Tuning a minibinder against a bacterial MEKHLA domain

The chemical problem at this site is a mixed surface. Aromatic and aliphatic side chains sit among acidic and basic ones, spread over helices, strands and loops. A binder has to cover greasy groups without stranding the charges beside them.

The target is a bacterial MEKHLA domain-containing protein, possibly just one domain of it: MPPSAPQTTLLARIDDCYRALSGHDLYCPDAIADRYHWLHAQAPYAILAHDASADPVFFYANRCALRCFKYSEDEMLALPSRLSAAPANRAERQRLLDAVAQRGIADGYSGQRVDKQGNRFVIHDGEVWQLGFGSSAGWGQAALFWPSPRHTVVLA

The starting minibinder has 85 residues: MKFRIVDEKTFPLYDLDGKVAHYVREVYVEYDDGSDKTPHIFYDAETGEEITTLNPYIPVKERDRRYNRHKRRYERWLRGEYYDD

Folding the sequences together gives this model.
């Protein structure tokens, strides 16, 4: 499914924050004409974001993320982010939180997530970055990860 | 450390309400010490002040290494060789 105009706008804003914090855009092959369509609908890696509320709720997820977590789009965009996490390694979680607090972005995250059925899966090469700058916590936090091949659909 | 600006972009960062949260001027620089590739420097486009909380210094080789890791994962995925790394 191609992204809606609101989804394209959100993704562009998420990408802008990533560029500002990492020094490069979210990965997309040079040959792709419609970058945000590819990132949303075709990318073999997950992109998702949650708000900055006391109990954050997802407001963006690309197709890869929906497949990994096994939620419909409507279900995912109503989901508190805490329900998608397996019990975390506390030291690794703390390292991630510290890096985001200091630099706005952290990488090298791996850990377990939980899908709709309660099944755990491991993510690799996770990155987390803040959305917005300055004052409180901005307007949310975004993440990306590369799933195991078992969760990847061949898009040819 | 002396540097020269070799490229720049200005772009808005938007909040969820669609309002501009920041205008950011990203500059690419070359340092006179012969660095392989220049880092980015970020300024608030309206005040001219450096935004040091944005990726204030990542060596060009480290930035490129991180980006290339994603590229390699994609290329392997295209070939069906995703399991290795």
């Amino acid at each position: 499914m191609p992204p809606s105009a609101p989804q394209t706008t959100l993704l562009a804003r998420i990408d802008d924050c990533y560029r500002a914090l990492s020094g490069h855009d979210l990965y997309c092959p040079d040959a792709i004409a419609d970058r945000y369509h590819w990132l949303h609908a075709q990318a073999p890696y997950a992109i998702l974001a949650h708000d900055a509320s006391a109990d954050p709720v997802f407001f963006y997820a690309n197709r890869c993320a929906l497949r990994c977590f096994k939620y419909s789009e409507d279900e995912m965009l109503a989901l508190p982010s805490r329900l998608s996490a397996a019990p975390a390694n506390r030291a690794e979680r703390q390292r991630l939180l510290d890096a985001v607090a200091q630099r706005g972005i952290a990488d090298g995250y791996s850990g377990q997530r939980v899908d709709k059925q309660g099944n755990r899966f491991v993510i690799h090469d996770g990155e987390v970055w803040q959305l917005g700058f300055g004052s409180s916590a901005g307007w949310g936090q975004a993440a990306l990860f590369w799933p195991s091949p078992r969760h990847t659909v061949v898009l040819a | 450390m002396k540097f020269r600006i070799v490229d720049e972009k200005t772009f808005p960062l938007y909040d969820l309400d669609g309002k501009v949260a920041h205008y950011v001027r990203e500059v690419y620089v070359e340092y006179d010490d012969g660095s392989d590739k220049t880092p980015h420097i970020f300024y608030d486009a309206e005040t001219g002040e450096e935004i040091t909380t944005l990726n204030p210094y990542i060596p060009v080789k480290e930035r490129d290494r991180r980006y290339n890791r994603h590229k390699r994962r994609y290329e392997r995925w295209l070939r069906g060789e995703y399991y290795d790394d």

All structures and binding outcomes here are predictions, with no measured affinities behind them. Each mutant is built on and compared with the incumbent, the best design so far. Initially that is the starting design, which has no reliable modelled placement on the target.

1. Basically, R63->L in the binder's helix pushes predicted binding nowhere. The mutant does find a placement, with L63 against target S22, but trading a charge for this hydrophobic contact brings no clear advantage. R63 stays.

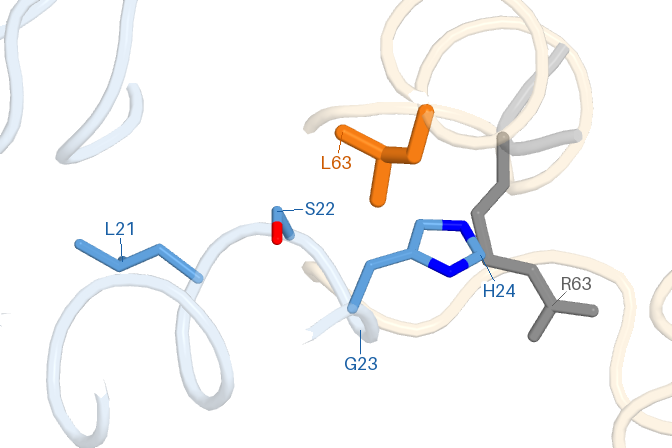
R63->L near target L21, S22, G23 and H24, with the old side chain gray, the new one orange and target residues blue. These views use one predicted model apiece and draw its polar contacts as dashes; a bond that most other predictions lack is treated as absent in the text.

2. Now, when it comes to D15->N in strand 1 and I58->L in strand 4, predicted binding stays about where it was. One change removes a charge and the other moves a methyl branch. The binder still lacks a trustworthy pose, and neither is kept.

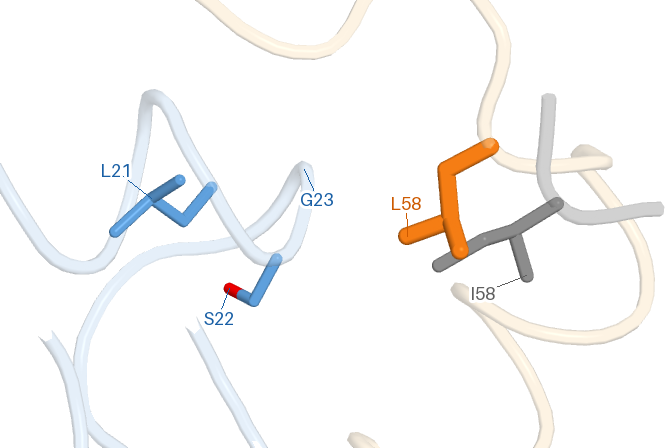
I58->L near target L21, S22 and G23.

3. Next up are Y28->M in strand 2 with R69->K and Y74->D in the helix, and the result is a looser predicted binder than the incumbent. Two aromatic rings and a guanidinium group are gone, but neither design docks convincingly, so contacts cannot explain the loss. All are discarded.

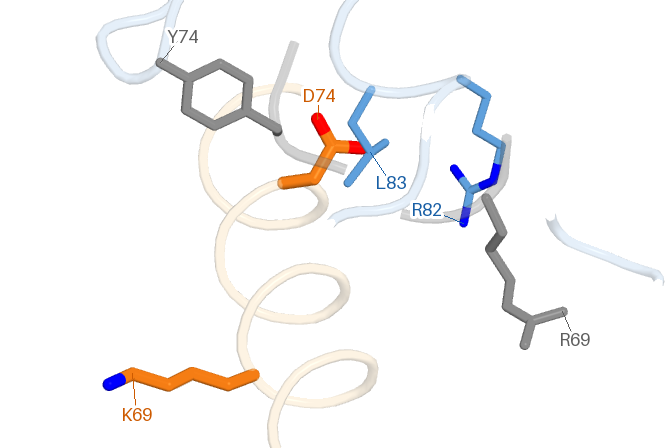
Y74->D and R69->K near target R82 and L83, with the old binder laid onto the new pose.

4. Predicted binding after Y28->E is about the same. An acid replaces the ring in strand 2, and the placement remains uncertain. Y28 stays, although its ring seems dispensable at this stage.

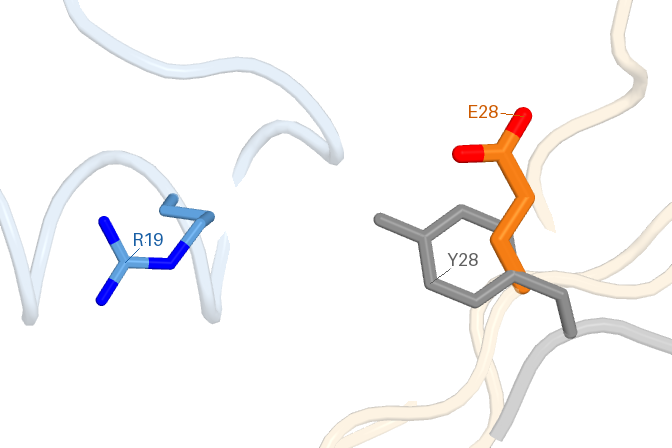
Y28->E near target R19.

5. With H40->Y in strand 3, H70->I in the helix and Y83->W in the tail loop, modelled engagement with the target likely fades. The added hydrophobic surface yields no dependable pose, and no single change can be blamed. The incumbent stands.

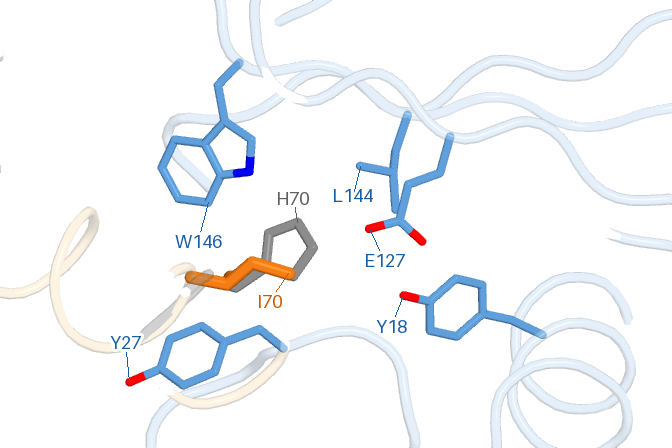
H70->I among target Y18, Y27, E127, L144 and W146.

6. Predicted affinity after L16->S: essentially unchanged. The mutant acquires a pose in which this small loop serine just grazes target W139. It offers the indole little surface, and L16 is retained.

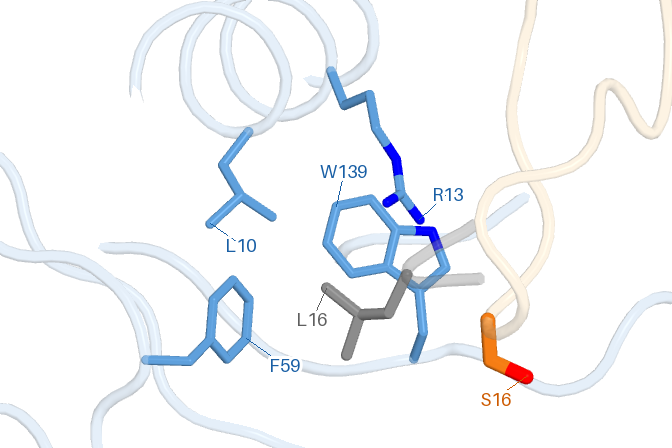
L16->S near target L10, R13, F59 and W139.

7. Basically, L13->Y in strand 1, F42->Y in strand 3 and Y83->V in the tail leave predicted binding level. The strands gain hydroxyls and the tail loses a ring, but there is still no reliable interface to interpret. None is adopted.

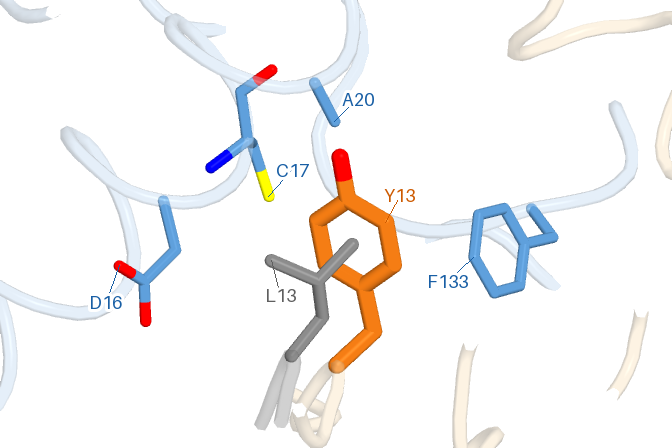
L13->Y near target D16, C17, A20 and F133.

8. When it comes to D7->S in strand 1 and P56->R in strand 4, predicted binding gets better. The binder now has a credible pose, yet neither new residue touches the target consistently, so their contacts do not explain the gain. Replacing proline restores a backbone NH and could help the strand, while the pair also makes the binder more positive. Their effects cannot be separated, and both enter the new incumbent.

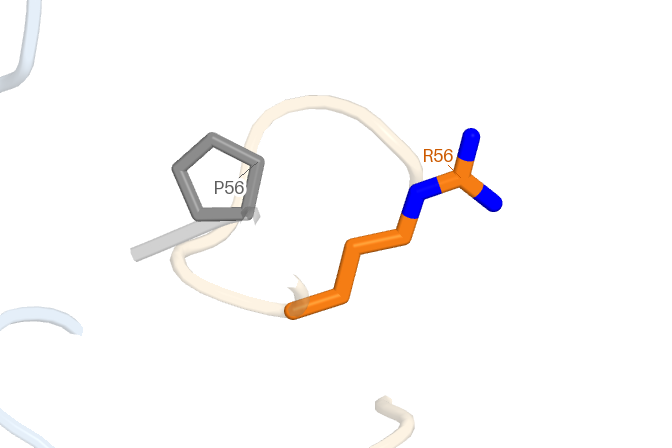
P56->R, with no target residue close enough to be drawn.

9. Here F11->N in strand 1 and N55->W in a loop are evaluated, giving a looser predicted binder. In the incumbent, F11 rests against target D16 and N55 has no lasting target contact. The mutant no longer docks reliably. Losing the phenyl ring, adding a bulky indole, or both could be responsible, and the pair is dropped.

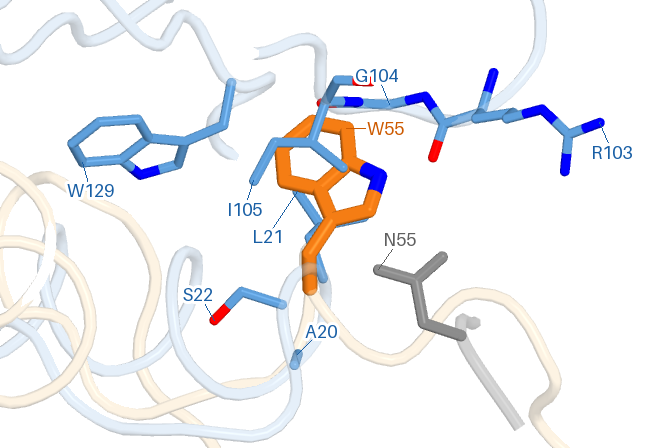
N55->W near target A20, L21, S22, R103 and W129, with the mutant laid onto the earlier design's pose.

10. Computed binding after R73->K is about the same. This helix arginine forms a salt bridge with target D125 and lies against H124, D125 and W146. Lysine keeps the bridge and the W146 contact but loses the other packing. Meanwhile, binder F11, H70 and Y74 gain contacts with target R19, L144 and W146, respectively, which may compensate. Either cation seems acceptable, and R73 stays.

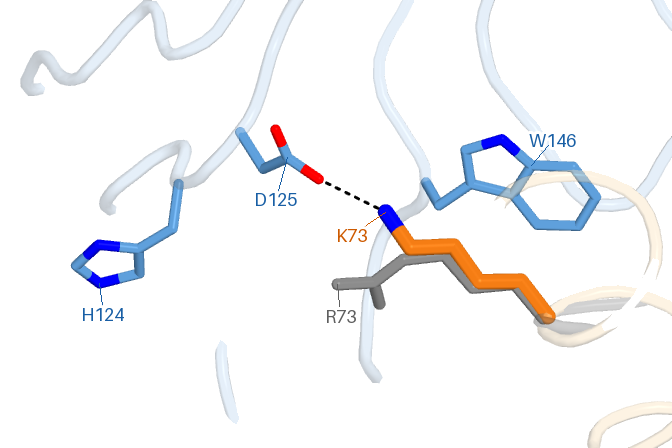
R73->K beside target H124, D125 and W146.

11. The W77->F mutant's modelled engagement likely remains steady. Both rings reach from the helix to target P44, suggesting that the smaller aromatic is enough for this proline. Binder Y83 loses its contact with target S148 at no evident cost. W77 is retained.

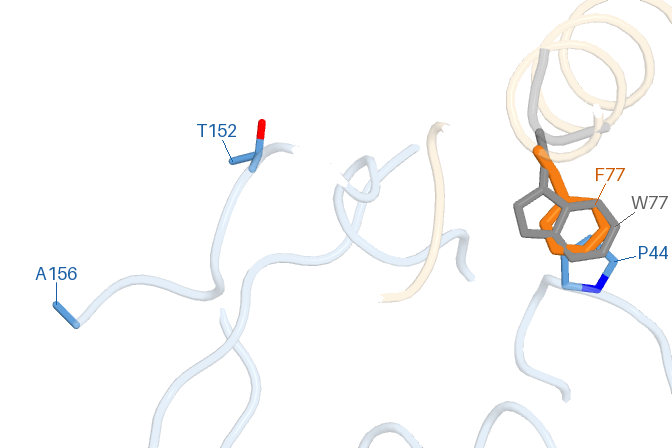
W77->F near target P44, T152 and A156.

12. Predicted affinity after G18->A in a loop, E26->D in strand 2 and K71->Y in the helix: sharply reduced. In the incumbent, G18 brushes target R13, E26 forms a salt bridge with target R19, and K71 lies against target Y27. The mutant loses any reliable pose. Alanine may restrict the loop, aspartate may fall short of R19, or tyrosine may crowd Y27. Nothing distinguishes these possibilities, and all the changes are discarded.

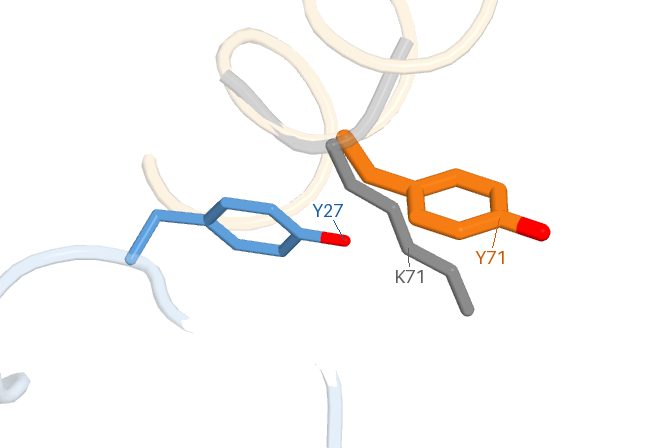
K71->Y beside target Y27.

13. Basically, H22->L in strand 2 pushes predicted binding far upward. Histidine only skims target F133 and G134, whereas leucine packs against F133. A nonpolar side chain probably suits that phenyl ring better than an imidazole that needs hydrogen-bond partners. The surroundings respond too: binder L13 and H40 now rest on target A20, and binder D44 hydrogen-bonds to target S135. This single change seems to seat the whole sheet better, and the mutant becomes the incumbent.

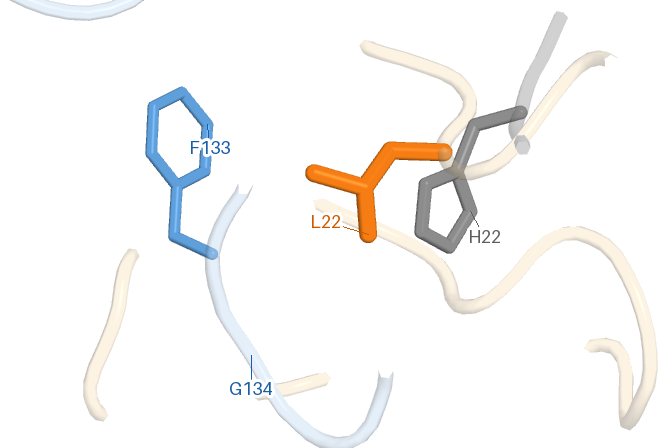
H22->L beside target F133 and G134.

14. Now, with H70->N in the helix, predicted binding stays about where it was. Histidine packs against target Y27, L144 and W146 and hydrogen-bonds to E127 and W146. Asparagine preserves those hydrogen bonds and the Y27 contact, suggesting that a polar group can do much of the job without a ring.

Elsewhere, binder L54 gains contact with target R103, and binder R66 with D107 and E127. Binder F11 leaves target A20, while the hydrogen bonds from binder Y14 to W139 and from binder R56 to the R103 backbone disappear. These shifts may cancel out, and H70 stays.

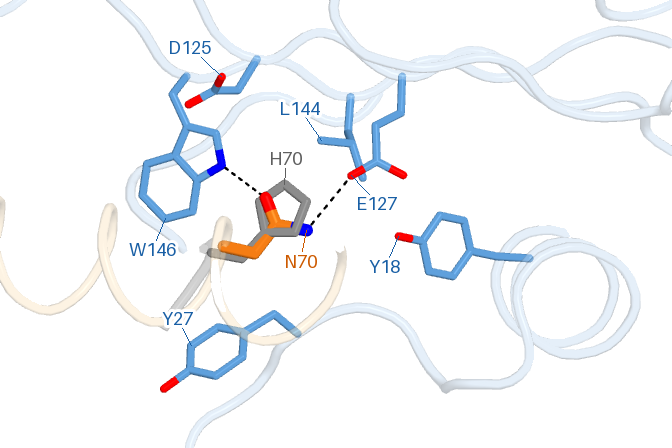
H70->N among target Y18, Y27, D125, E127, L144 and W146.

15. It is T38->I in strand 3, T52->P in a loop and R73->Y in the helix that are being evaluated, and the result is a tighter predicted binder. Positions 38 and 52 have no persistent target contact before or after. At 73, tyrosine replaces the salt bridge to target D125 with a hydrogen bond and packs against both D125 and W146. A phenol can plausibly serve the acid and the indole at once, but the other changes could help through the fold, so tyrosine cannot take sole credit. All three are carried forward.

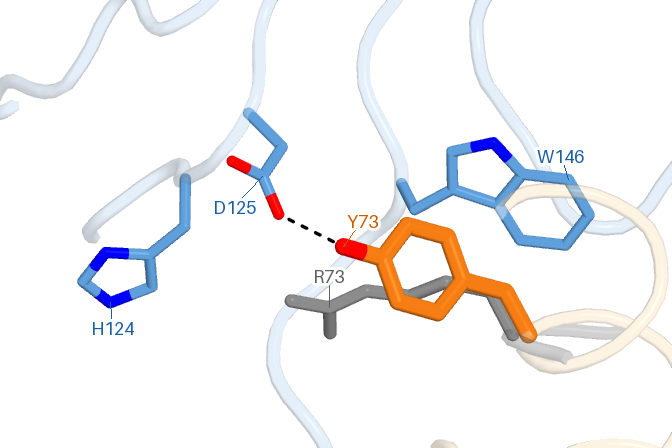
R73->Y beside target H124, D125 and W146.

16. Predicted binding after I38->V is about the same. Neither strand-friendly, beta-branched residue holds a contact with the target, so the extra carbon appears to matter little. I38 stays.

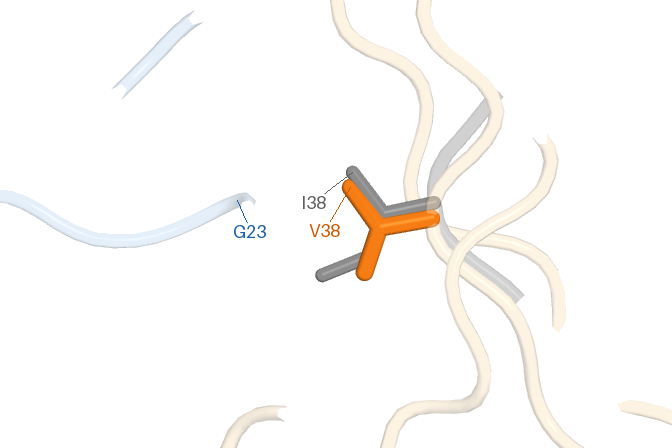
I38->V near target G23.

The best design overall is mutant 15, carrying D7->S, H22->L, T38->I, T52->P, P56->R and R73->Y. It has a confidently modelled interface and far better predicted binding than the start: MKFRIVSEKTFPLYDLDGKVALYVREVYVEYDDGSDKIPHIFYDAETGEEIPTLNRYIPVKERDRRYNRHKRYYERWLRGEYYDD

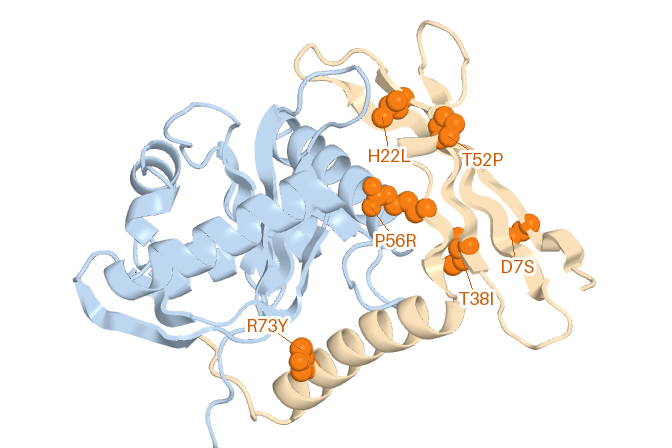
The final complex, with the target pale blue, the binder pale orange and side chains that differ from the start as orange spheres.

So what does this target want? The predictions favor a hydrophobic sheet face over target A20 and F133, supplied by binder F11, L13, L22 and F42. Leucine at 22 has the clearest support from a single change. Around that patch, binder E26 pairs with target R19, D44 hydrogen-bonds to S135, R56 reaches the R103 backbone, and L16 and the Y14 backbone engage W139.

On the binder's helix, the model favors cations at 66 and 69 facing target D107 and E127, and a hydrogen-bonding residue, histidine or asparagine, at 70. Position 73 suits a side chain that can both bond to D125 and lie on W146. Binder Y67 and Y74 cover target Y27, with Y74 also reaching P29, W38, P44 and W146, and either tested aromatic at 77 serves P44. Binder residues 81 to 84 follow the target loop from P147 to R150, with D84 pairing with R150.

The predictions argue against returning to histidine at 22. They also counsel caution about replacing F11, H40, Y74 or R69, shortening E26, or adding bulk at 18, 55 or 71, although each of those changes was tested only in combination.